Mutations in a nanobody designed against a Curtobacterium DUF1844 protein

The target was a DUF1844 domain-containing protein from an unclassified Curtobacterium, possibly a single domain of it: MTNITPAAAAARENARTNGGQFGEQQHAEASAGVVRPLPKPEDFHQDFADAVRDADRAANGDSNDDEHDALIDLNAAAEGYLEAHRRAGTLDLDSIVTGPNGQQQPSFHAALKRMVDRTEEVTGDDGSNDDEFDHLNNFKEVVRSHFDLPEDDED

The starting binder was a 122-residue nanobody: EVQLQASGGGLVQAGGSLRLSCAASGSISLSGNTAWYRQSPGKERELVAKSLEFYKVYADSVKGRFTISNDAAKNTVDLQMNSLKPEDTAVYYCNAVYTRYVRGRNKLFDVWGQGTQVTVSS

Predicted structure:
């Protein structure tokens, strides 16, 4: 039996409180007279979808700059997503037990954090375009698989 | 030329276990971005499990029963299938994505194994 996650519970509560409660949402001040709410985790879904699509296109192309840009965008989406979960109190860095043999793997948030850390490594002074290519393609597949995002068909 | 060879299928009674193994010929590592898919008669092929760097994904129907693992020493990707059900009857295919340096740039290649039949009797 699976319990509803804290993020899912928050989404249901927001829906139940109806449109008459606007004071519950945090707002980031960007400039005088403009109020922008702080992003929630679900607000990054489109950023992830766009970044994964761009990564697929870069993998089929000839441009190291396109690969780098896709990696930076994917990484920025992941950083924002993790921070939104941290603000919401739903950041989960614990391992997940898989199967009856007791094997464990990182949670999605922990895996995503590792991917963000790896981005710093491969884009730093000791990194290479080959390292960025390999990392981008691993990173995009972790994100694609978790959110069930579409692939570009390759023939 | 890279080829994958899946093995380990067979006939087993419900509640039993099987371990599938997939090996690569040629010069690729099966240490990341590998997967097992299955196809039942009259149905579309579906993802069973995928192994990525730092992350593994399982179809809901197999979570807690199946485990994907990579064995670097043998250069294989394995699927341990426990508590098998008749609904798991299918042809199982392994898949890998690998990088090859071709004419001055990296390219991704996608390779599939021939299937291995798993049949789970009631």

The site was mainly helical. The binder's CDR2 lay against target residues including F108, A111, M115, V142 and H146, while CDR3 reached F133 and the acidic D62, D130 and D134. Numbering is sequential along each chain rather than by an antibody scheme, and all mutations are in the binder. All structures and binding effects described here were computed, not measured.

Trial 1 tested Y55F in CDR2. Y55 had packed against the target's F108, A111 and V142 and hydrogen-bonded to H146. The variant was predicted to be a much worse binder and was discarded. No reliable complex could be modelled. Phenylalanine lacks only the hydroxyl of tyrosine, which suggested that the bond to H146 helped seat the ring.

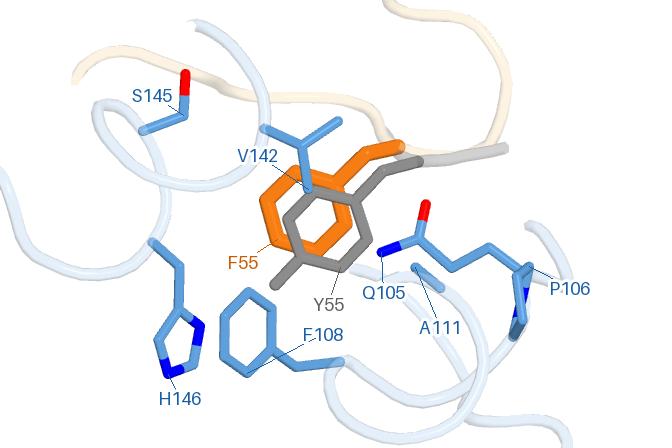
Y55F near target F108, A111, V142 and H146, with the old side chain gray, the new one orange and target residues blue. These views use one predicted model apiece and draw its polar contacts as dashes; the text counts only contacts that most of the models share.

Trial 2 introduced E53K in CDR2, where the glutamate had touched and hydrogen-bonded to the target's N138. Owing to this mutation, the predicted complex strengthened, and the variant became the current lead. K53 still touched N138, now bonding through the backbone, and the binder's R105 gained contact with target S63 and a salt bridge to E67. Removing a negative charge facing an acidic target may have been the benefit.

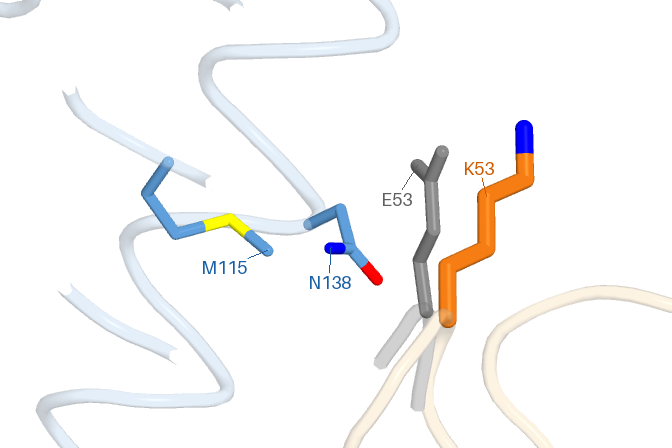
E53K beside target M115 and N138.

Trial 3 examined K50T/R105L. K50 in CDR2 had formed a salt bridge with target E141, and R105 in CDR3 had engaged G61 through N64 as well as E67. The predicted result was a large loss relative to the current lead, which was retained. The variant had no dependable pose. Each mutation removed a positive partner for a target carboxylate, so either could have been responsible.

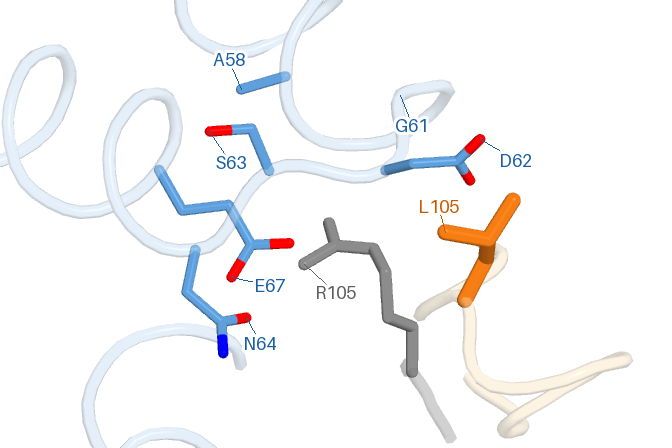
R105L near target D62, N64 and E67, with the variant superposed on the earlier pose.

Trial 4 combined S31N/G32I/K56S. S31 and G32 in CDR1 had made no steady target contact, and K56 in CDR2 had a backbone hydrogen bond to target Q105. Once these mutations were introduced, the binder was predicted to bind more tightly, and all were carried forward. I32 packed against N137, N31 grazed D134 and N138, and S56 kept the backbone bond. Elsewhere, K53 reached target M115 but lost its bond to N138, and K50 bonded to S145. The added CDR1 packing was a plausible cause, although this trial could not separate the mutations.

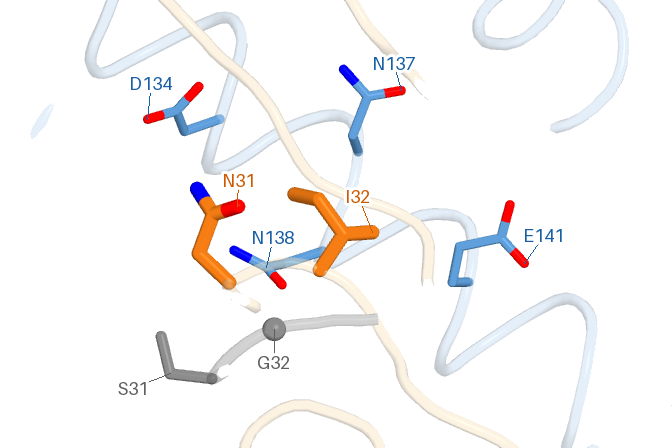
G32I and S31N facing target D134, N137, N138 and E141.

Trial 5 tested N33Q/K107R. N33 in CDR1 had only brushed the target's E141, and K107 in CDR3 had formed a salt bridge with D62. The variant was predicted to be a better binder and became the current lead. Q33 packed against E141, R107 kept the salt bridge, and the binder's Y55 added packing against H146. The longer glutamine may have closed a gap, or arginine's broader charged group may have suited D62.

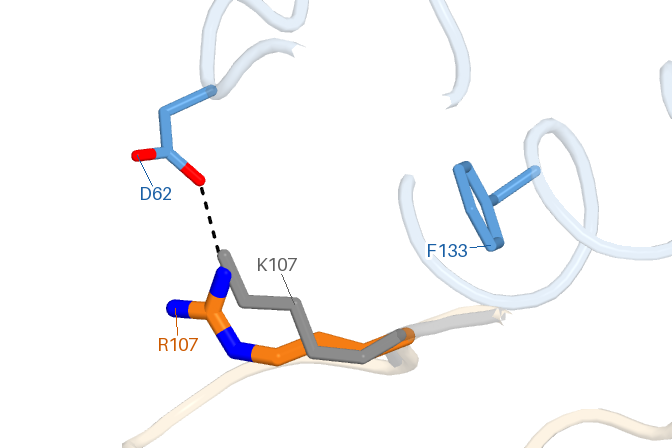
K107R near target D62 and F133.

Trial 6 introduced S56Y/L108I. S56 had bonded to target Q105 through both backbone and side chain, and L108 in CDR3 had rested on F133 and N137. Owing to the pair, the modelled complex weakened, and the current lead was kept. Y56 lay against Q103 and Q105 but retained only the backbone bond, while I108 touched A59 and N137 and left F133. The binder's D110 also came near the like-charged target E151. Any of these changes could have outweighed the new packing.

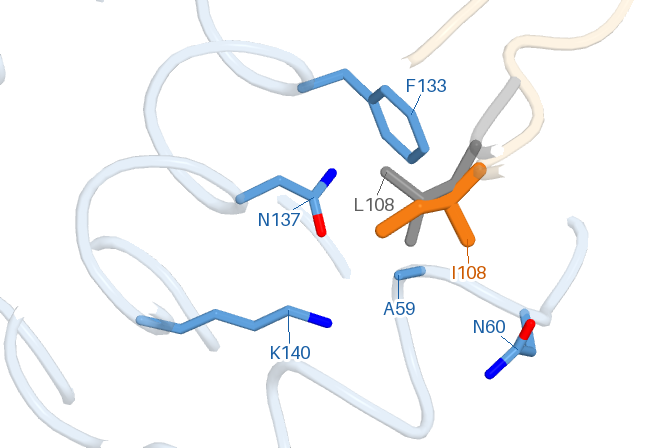
L108I among target A59, F133, N137 and K140.

Trial 7 examined I32G, a reversion of the residue that packed against target N137. The prediction was a large loss relative to the current lead, and I32 was retained. Glycine made no steady contact. The binder's Q33 bonded to the N137 backbone, K50 traded S145 for a salt bridge with E141, and K53 left M115. This single mutation indicated that isoleucine mattered, probably by filling space against the helix and perhaps by stiffening CDR1.

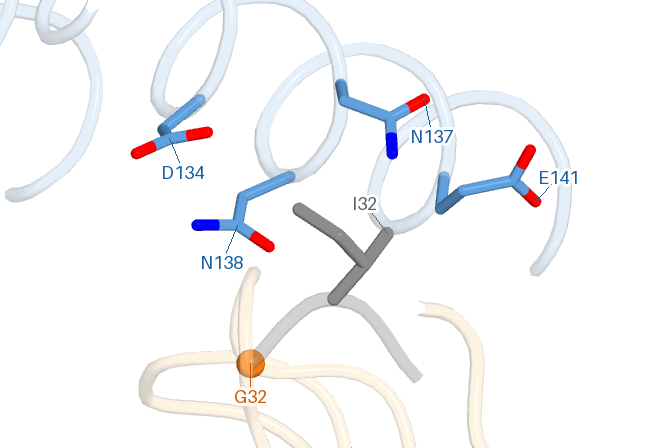
I32G facing target D134, N137, N138 and E141.

Trial 8 combined I32Q/F54Y. I32 had rested on target N137, and F54 in CDR2 on A111, R114 and M115. With both in place, the binder was predicted to bind far more loosely, and neither was kept. Q32 found no steady partner, Y54 lost A111, and the neighbouring Y55 no longer packed against H146. A flexible, polar glutamine may have been a poor substitute for isoleucine, but the added hydroxyl at position 54 could also have contributed.

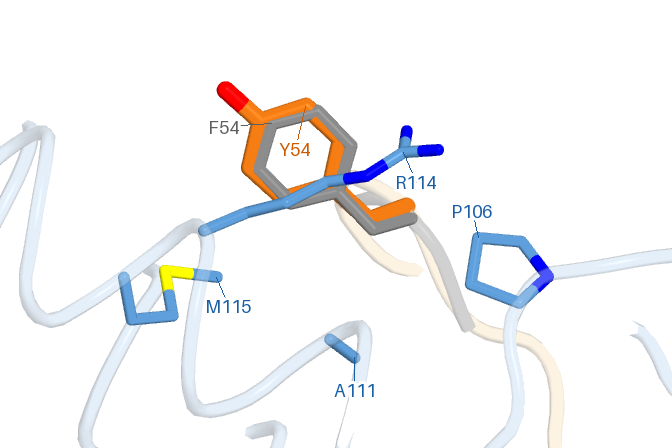
F54Y beside target P106, A111, R114 and M115.

Trial 9 tested K50I/Y55W/V57I, all in CDR2. K50 had hydrogen-bonded to target S145, V57 had packed against it, and Y55 had sat among S107, F108, A111, V142 and H146. The variant was predicted to be a much worse binder and was dropped. Its placement on the target was uncertain. Tryptophan may have been too large for the tyrosine pocket, although the lost lysine and the bulkier I57 were also possible causes.

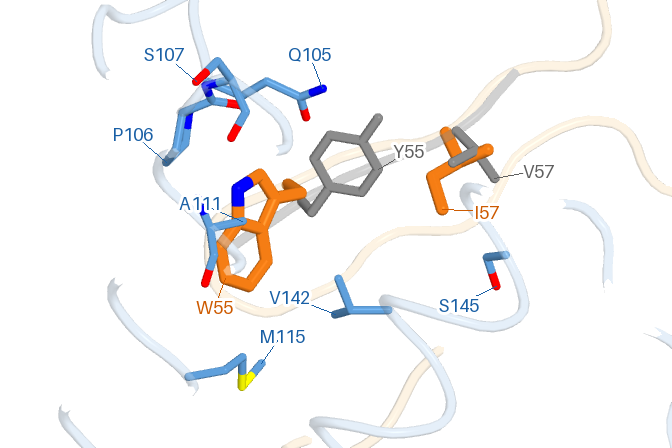
Y55W and V57I near target A111, V142 and S145, with the variant superposed on the earlier pose.

Trial 10 introduced F54L/L108I. F54 had contacted target A111, R114 and M115, and L108 had contacted F133 and N137. Owing to these mutations, the predicted complex weakened greatly, and the current lead stood. Both new residues kept those partners and I108 added A59, so their own contacts did not explain the result. The binder's Y55, however, lost both its packing and its hydrogen bond with H146, suggesting an indirect disturbance.

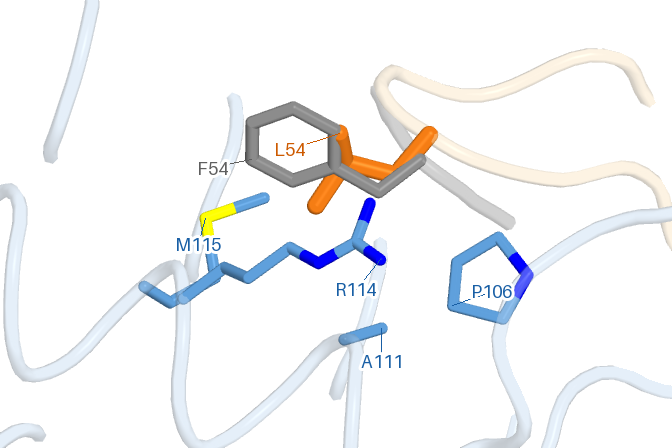
F54L beside target P106, A111, R114 and M115.

Trial 11 examined N106F/L108E in CDR3. N106 had hydrogen-bonded to target D130 and D134 and touched F133, while L108 had packed against F133 and N137. The computed result was a large loss relative to the current lead, and the pair was rejected. No well-defined complex emerged. Phenylalanine cannot make side-chain hydrogen bonds, and glutamate would put a charge on a packing surface flanked by acidic residues, so either might have dislodged the loop.

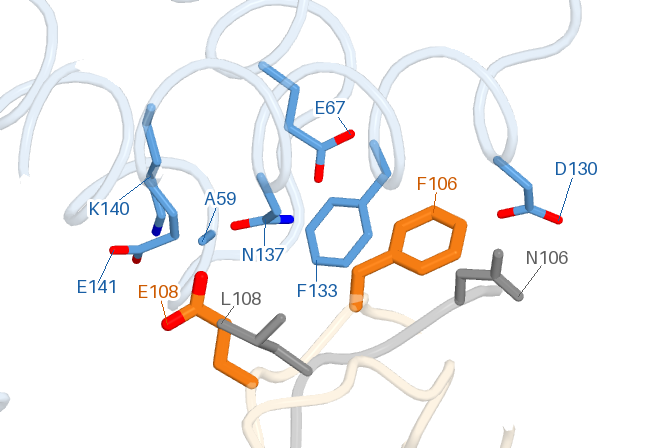
N106F and L108E near target D130, F133 and N137, with the variant superposed on the earlier pose.

Trial 12 combined K53T/Y55F. K53 had touched target M115 and N138 while lying near the like-charged R118, and Y55 had filled its pocket and bonded to H146. Once the pair was introduced, predicted binding became far looser, and the current lead was unchanged. T53 kept M115 and hydrogen-bonded to N138, but F55 touched only Q105 and V142. In CDR3, R105 lost its salt bridge with E67 and R107 its bridge with D62. As in trial 1, the missing hydroxyl was the likely cause.

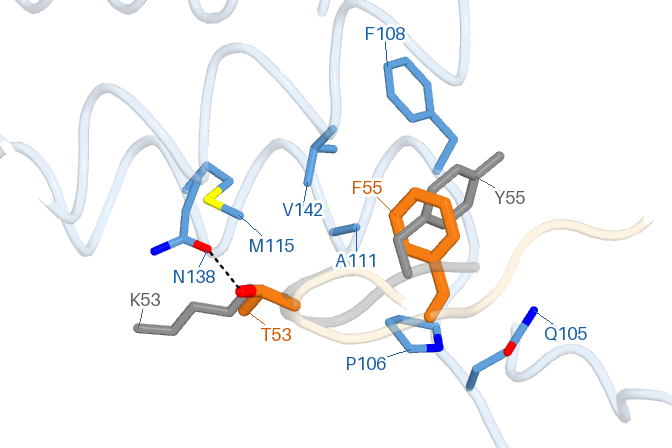
Y55F and K53T among target Q105, M115, N138 and V142.

Trial 13 tested K53Y/Y55Q, replacing the lysine that lay on target M115 and N138 and the tyrosine bonded to H146. The variant was predicted to be a much worse binder and was not carried forward. It could not be positioned reliably. Glutamine can hydrogen-bond but offers no ring to pack against F108, A111 and V142, so polarity alone may not suffice at position 55. Crowding by Y53 could not be excluded.

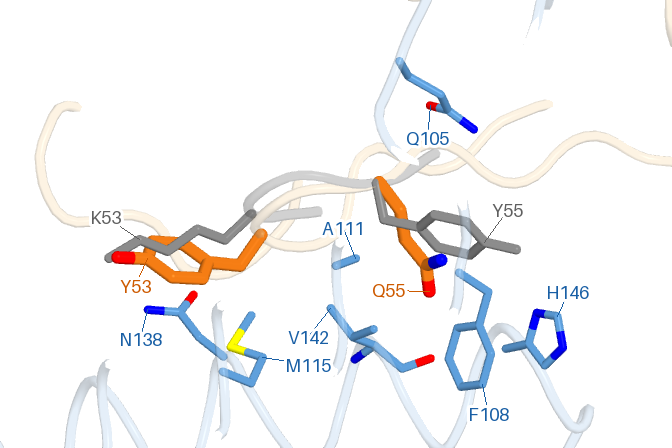
K53Y and Y55Q near target F108, M115, N138 and H146, with the variant superposed on the earlier pose.

Trial 14 introduced L52W/Y55I/L108K. L52 in CDR2 had packed against target E141 and V142, Y55 had occupied the adjoining pocket, and L108 had covered F133 and N137. Owing to the combination, the predicted complex weakened sharply, and it was set aside. No trustworthy pose was obtained. Added bulk at 52, loss of the ring and hydroxyl at 55, and a charge at 108 were all plausible causes.

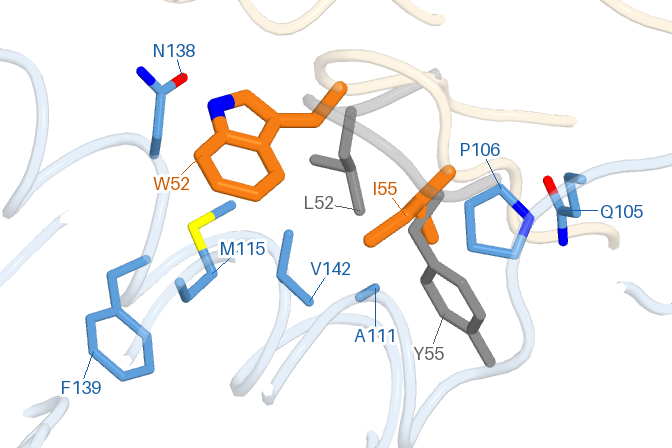
Y55I and L52W near target A111, M115, N138 and V142, with the variant superposed on the earlier pose.

Trial 15 examined F54D, at the ring that had rested on target A111, R114 and M115. The predicted result was near parity with the current lead, which kept F54. D54 formed a salt bridge with R114 in place of that packing, and Y55 lost its packing against S107 and H146. The charge pair apparently compensated, suggesting that position 54 could engage R114 in either way.

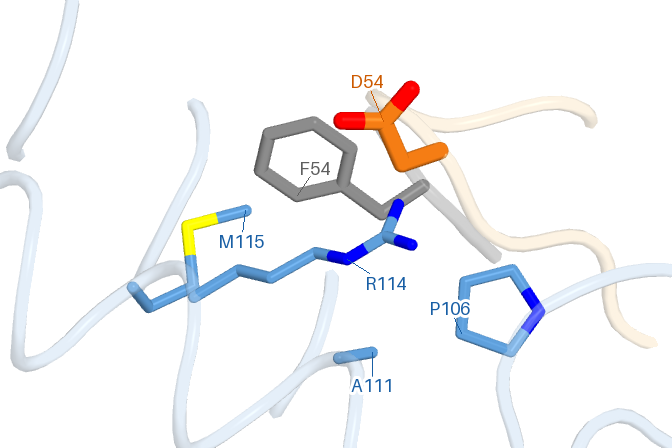
F54D beside target A111, R114 and M115.

Trial 16 tested K53L, at the lysine touching target M115 and N138 near R118. With leucine in place, the binder was predicted to bind about as before, and K53 was retained. L53 kept both packing partners without the charge repulsion, while F54 shifted from A111 to R118 and Y55 lost packing against H146. Positive charge thus seemed unnecessary here, and the gain in trial 2 probably came from removing the glutamate.

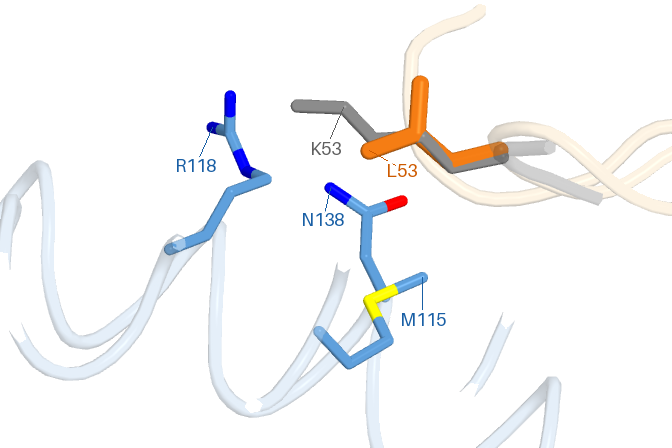
K53L beside target M115, R118 and N138.

Trial 17 introduced Y101R in CDR3, where the tyrosine had packed against target D130. This was predicted to be a roughly neutral change and was not adopted. R101 formed a salt bridge with D130, and other contacts held. The new charge pair was probably worth about as much as the packing it replaced, as is common for exposed salt bridges.

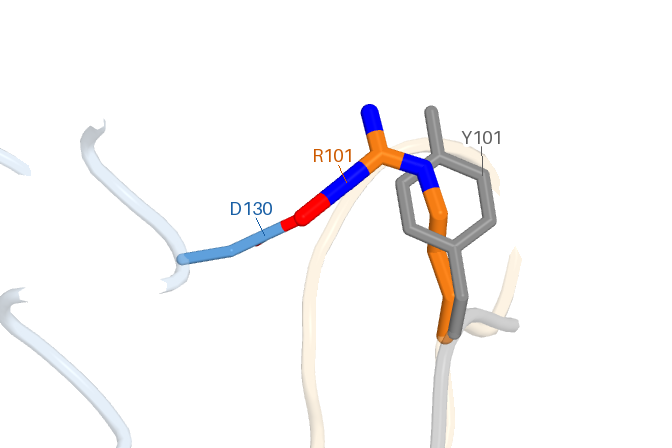
Y101R beside target D130.

Trial 18 tested I32Y, at the isoleucine resting on target N137. Owing to this mutation, the modelled complex weakened greatly, and I32 was kept. Y32 packed against N138 instead, the binder's Q33 and K50 gained polar contacts, and T99 in CDR3 lost its hydrogen bond to D134. The ring probably did not fit the space that isoleucine filled, so size alone did not appear to be the requirement.

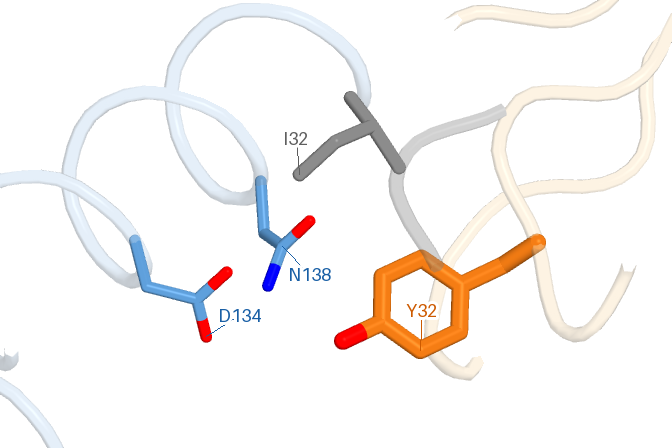
I32Y near target D134 and N138, with the old binder superposed on the new pose.

The best design was the one from trial 5, carrying S31N/G32I/N33Q/E53K/K56S/K107R. It was predicted to bind far better than the starting nanobody, with a confidently modelled interface.

Its sequence was: EVQLQASGGGLVQAGGSLRLSCAASGSISLNIQTAWYRQSPGKERELVAKSLKFYSVYADSVKGRFTISNDAAKNTVDLQMNSLKPEDTAVYYCNAVYTRYVRGRNRLFDVWGQGTQVTVSS

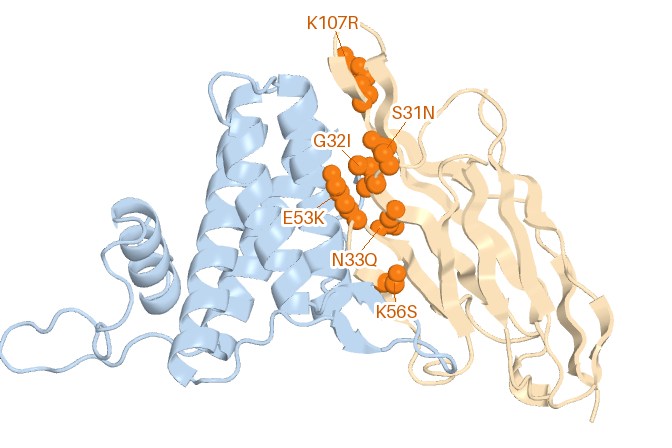
The final complex, with the target pale blue, the binder pale orange and side chains that differ from the start as orange spheres.

The predictions favored a binder with tyrosine at position 55, its ring against target F108, A111 and V142 and its hydroxyl bonded to H146. Every variant that replaced it fared far worse, although only phenylalanine was tested alone. They also favored a compact, branched hydrophobic residue at 32 against N137, where isoleucine far outperformed glycine and tyrosine. Position 53 accepted lysine or leucine against M115 and N138, with glutamate best avoided. Position 54 could meet R114 with phenylalanine or aspartate, and 101 could meet D130 with tyrosine or arginine.

Evidence for the remaining positions came only from combined mutations. It favored arginines at 105 and 107 facing the target's acidic D62 and E67, asparagine at 106 bonding to D130 and D134, and leucine at 108 on F133 and N137. It likewise supported Q33 and L52 against E141, K50 near E141 and S145, and serine at 56 bonding to Q105. Overall, the predictions argued against stripping these charged and polar partners, placing a charge at 108, or disturbing the contact between the binder's Y55 and the target's H146.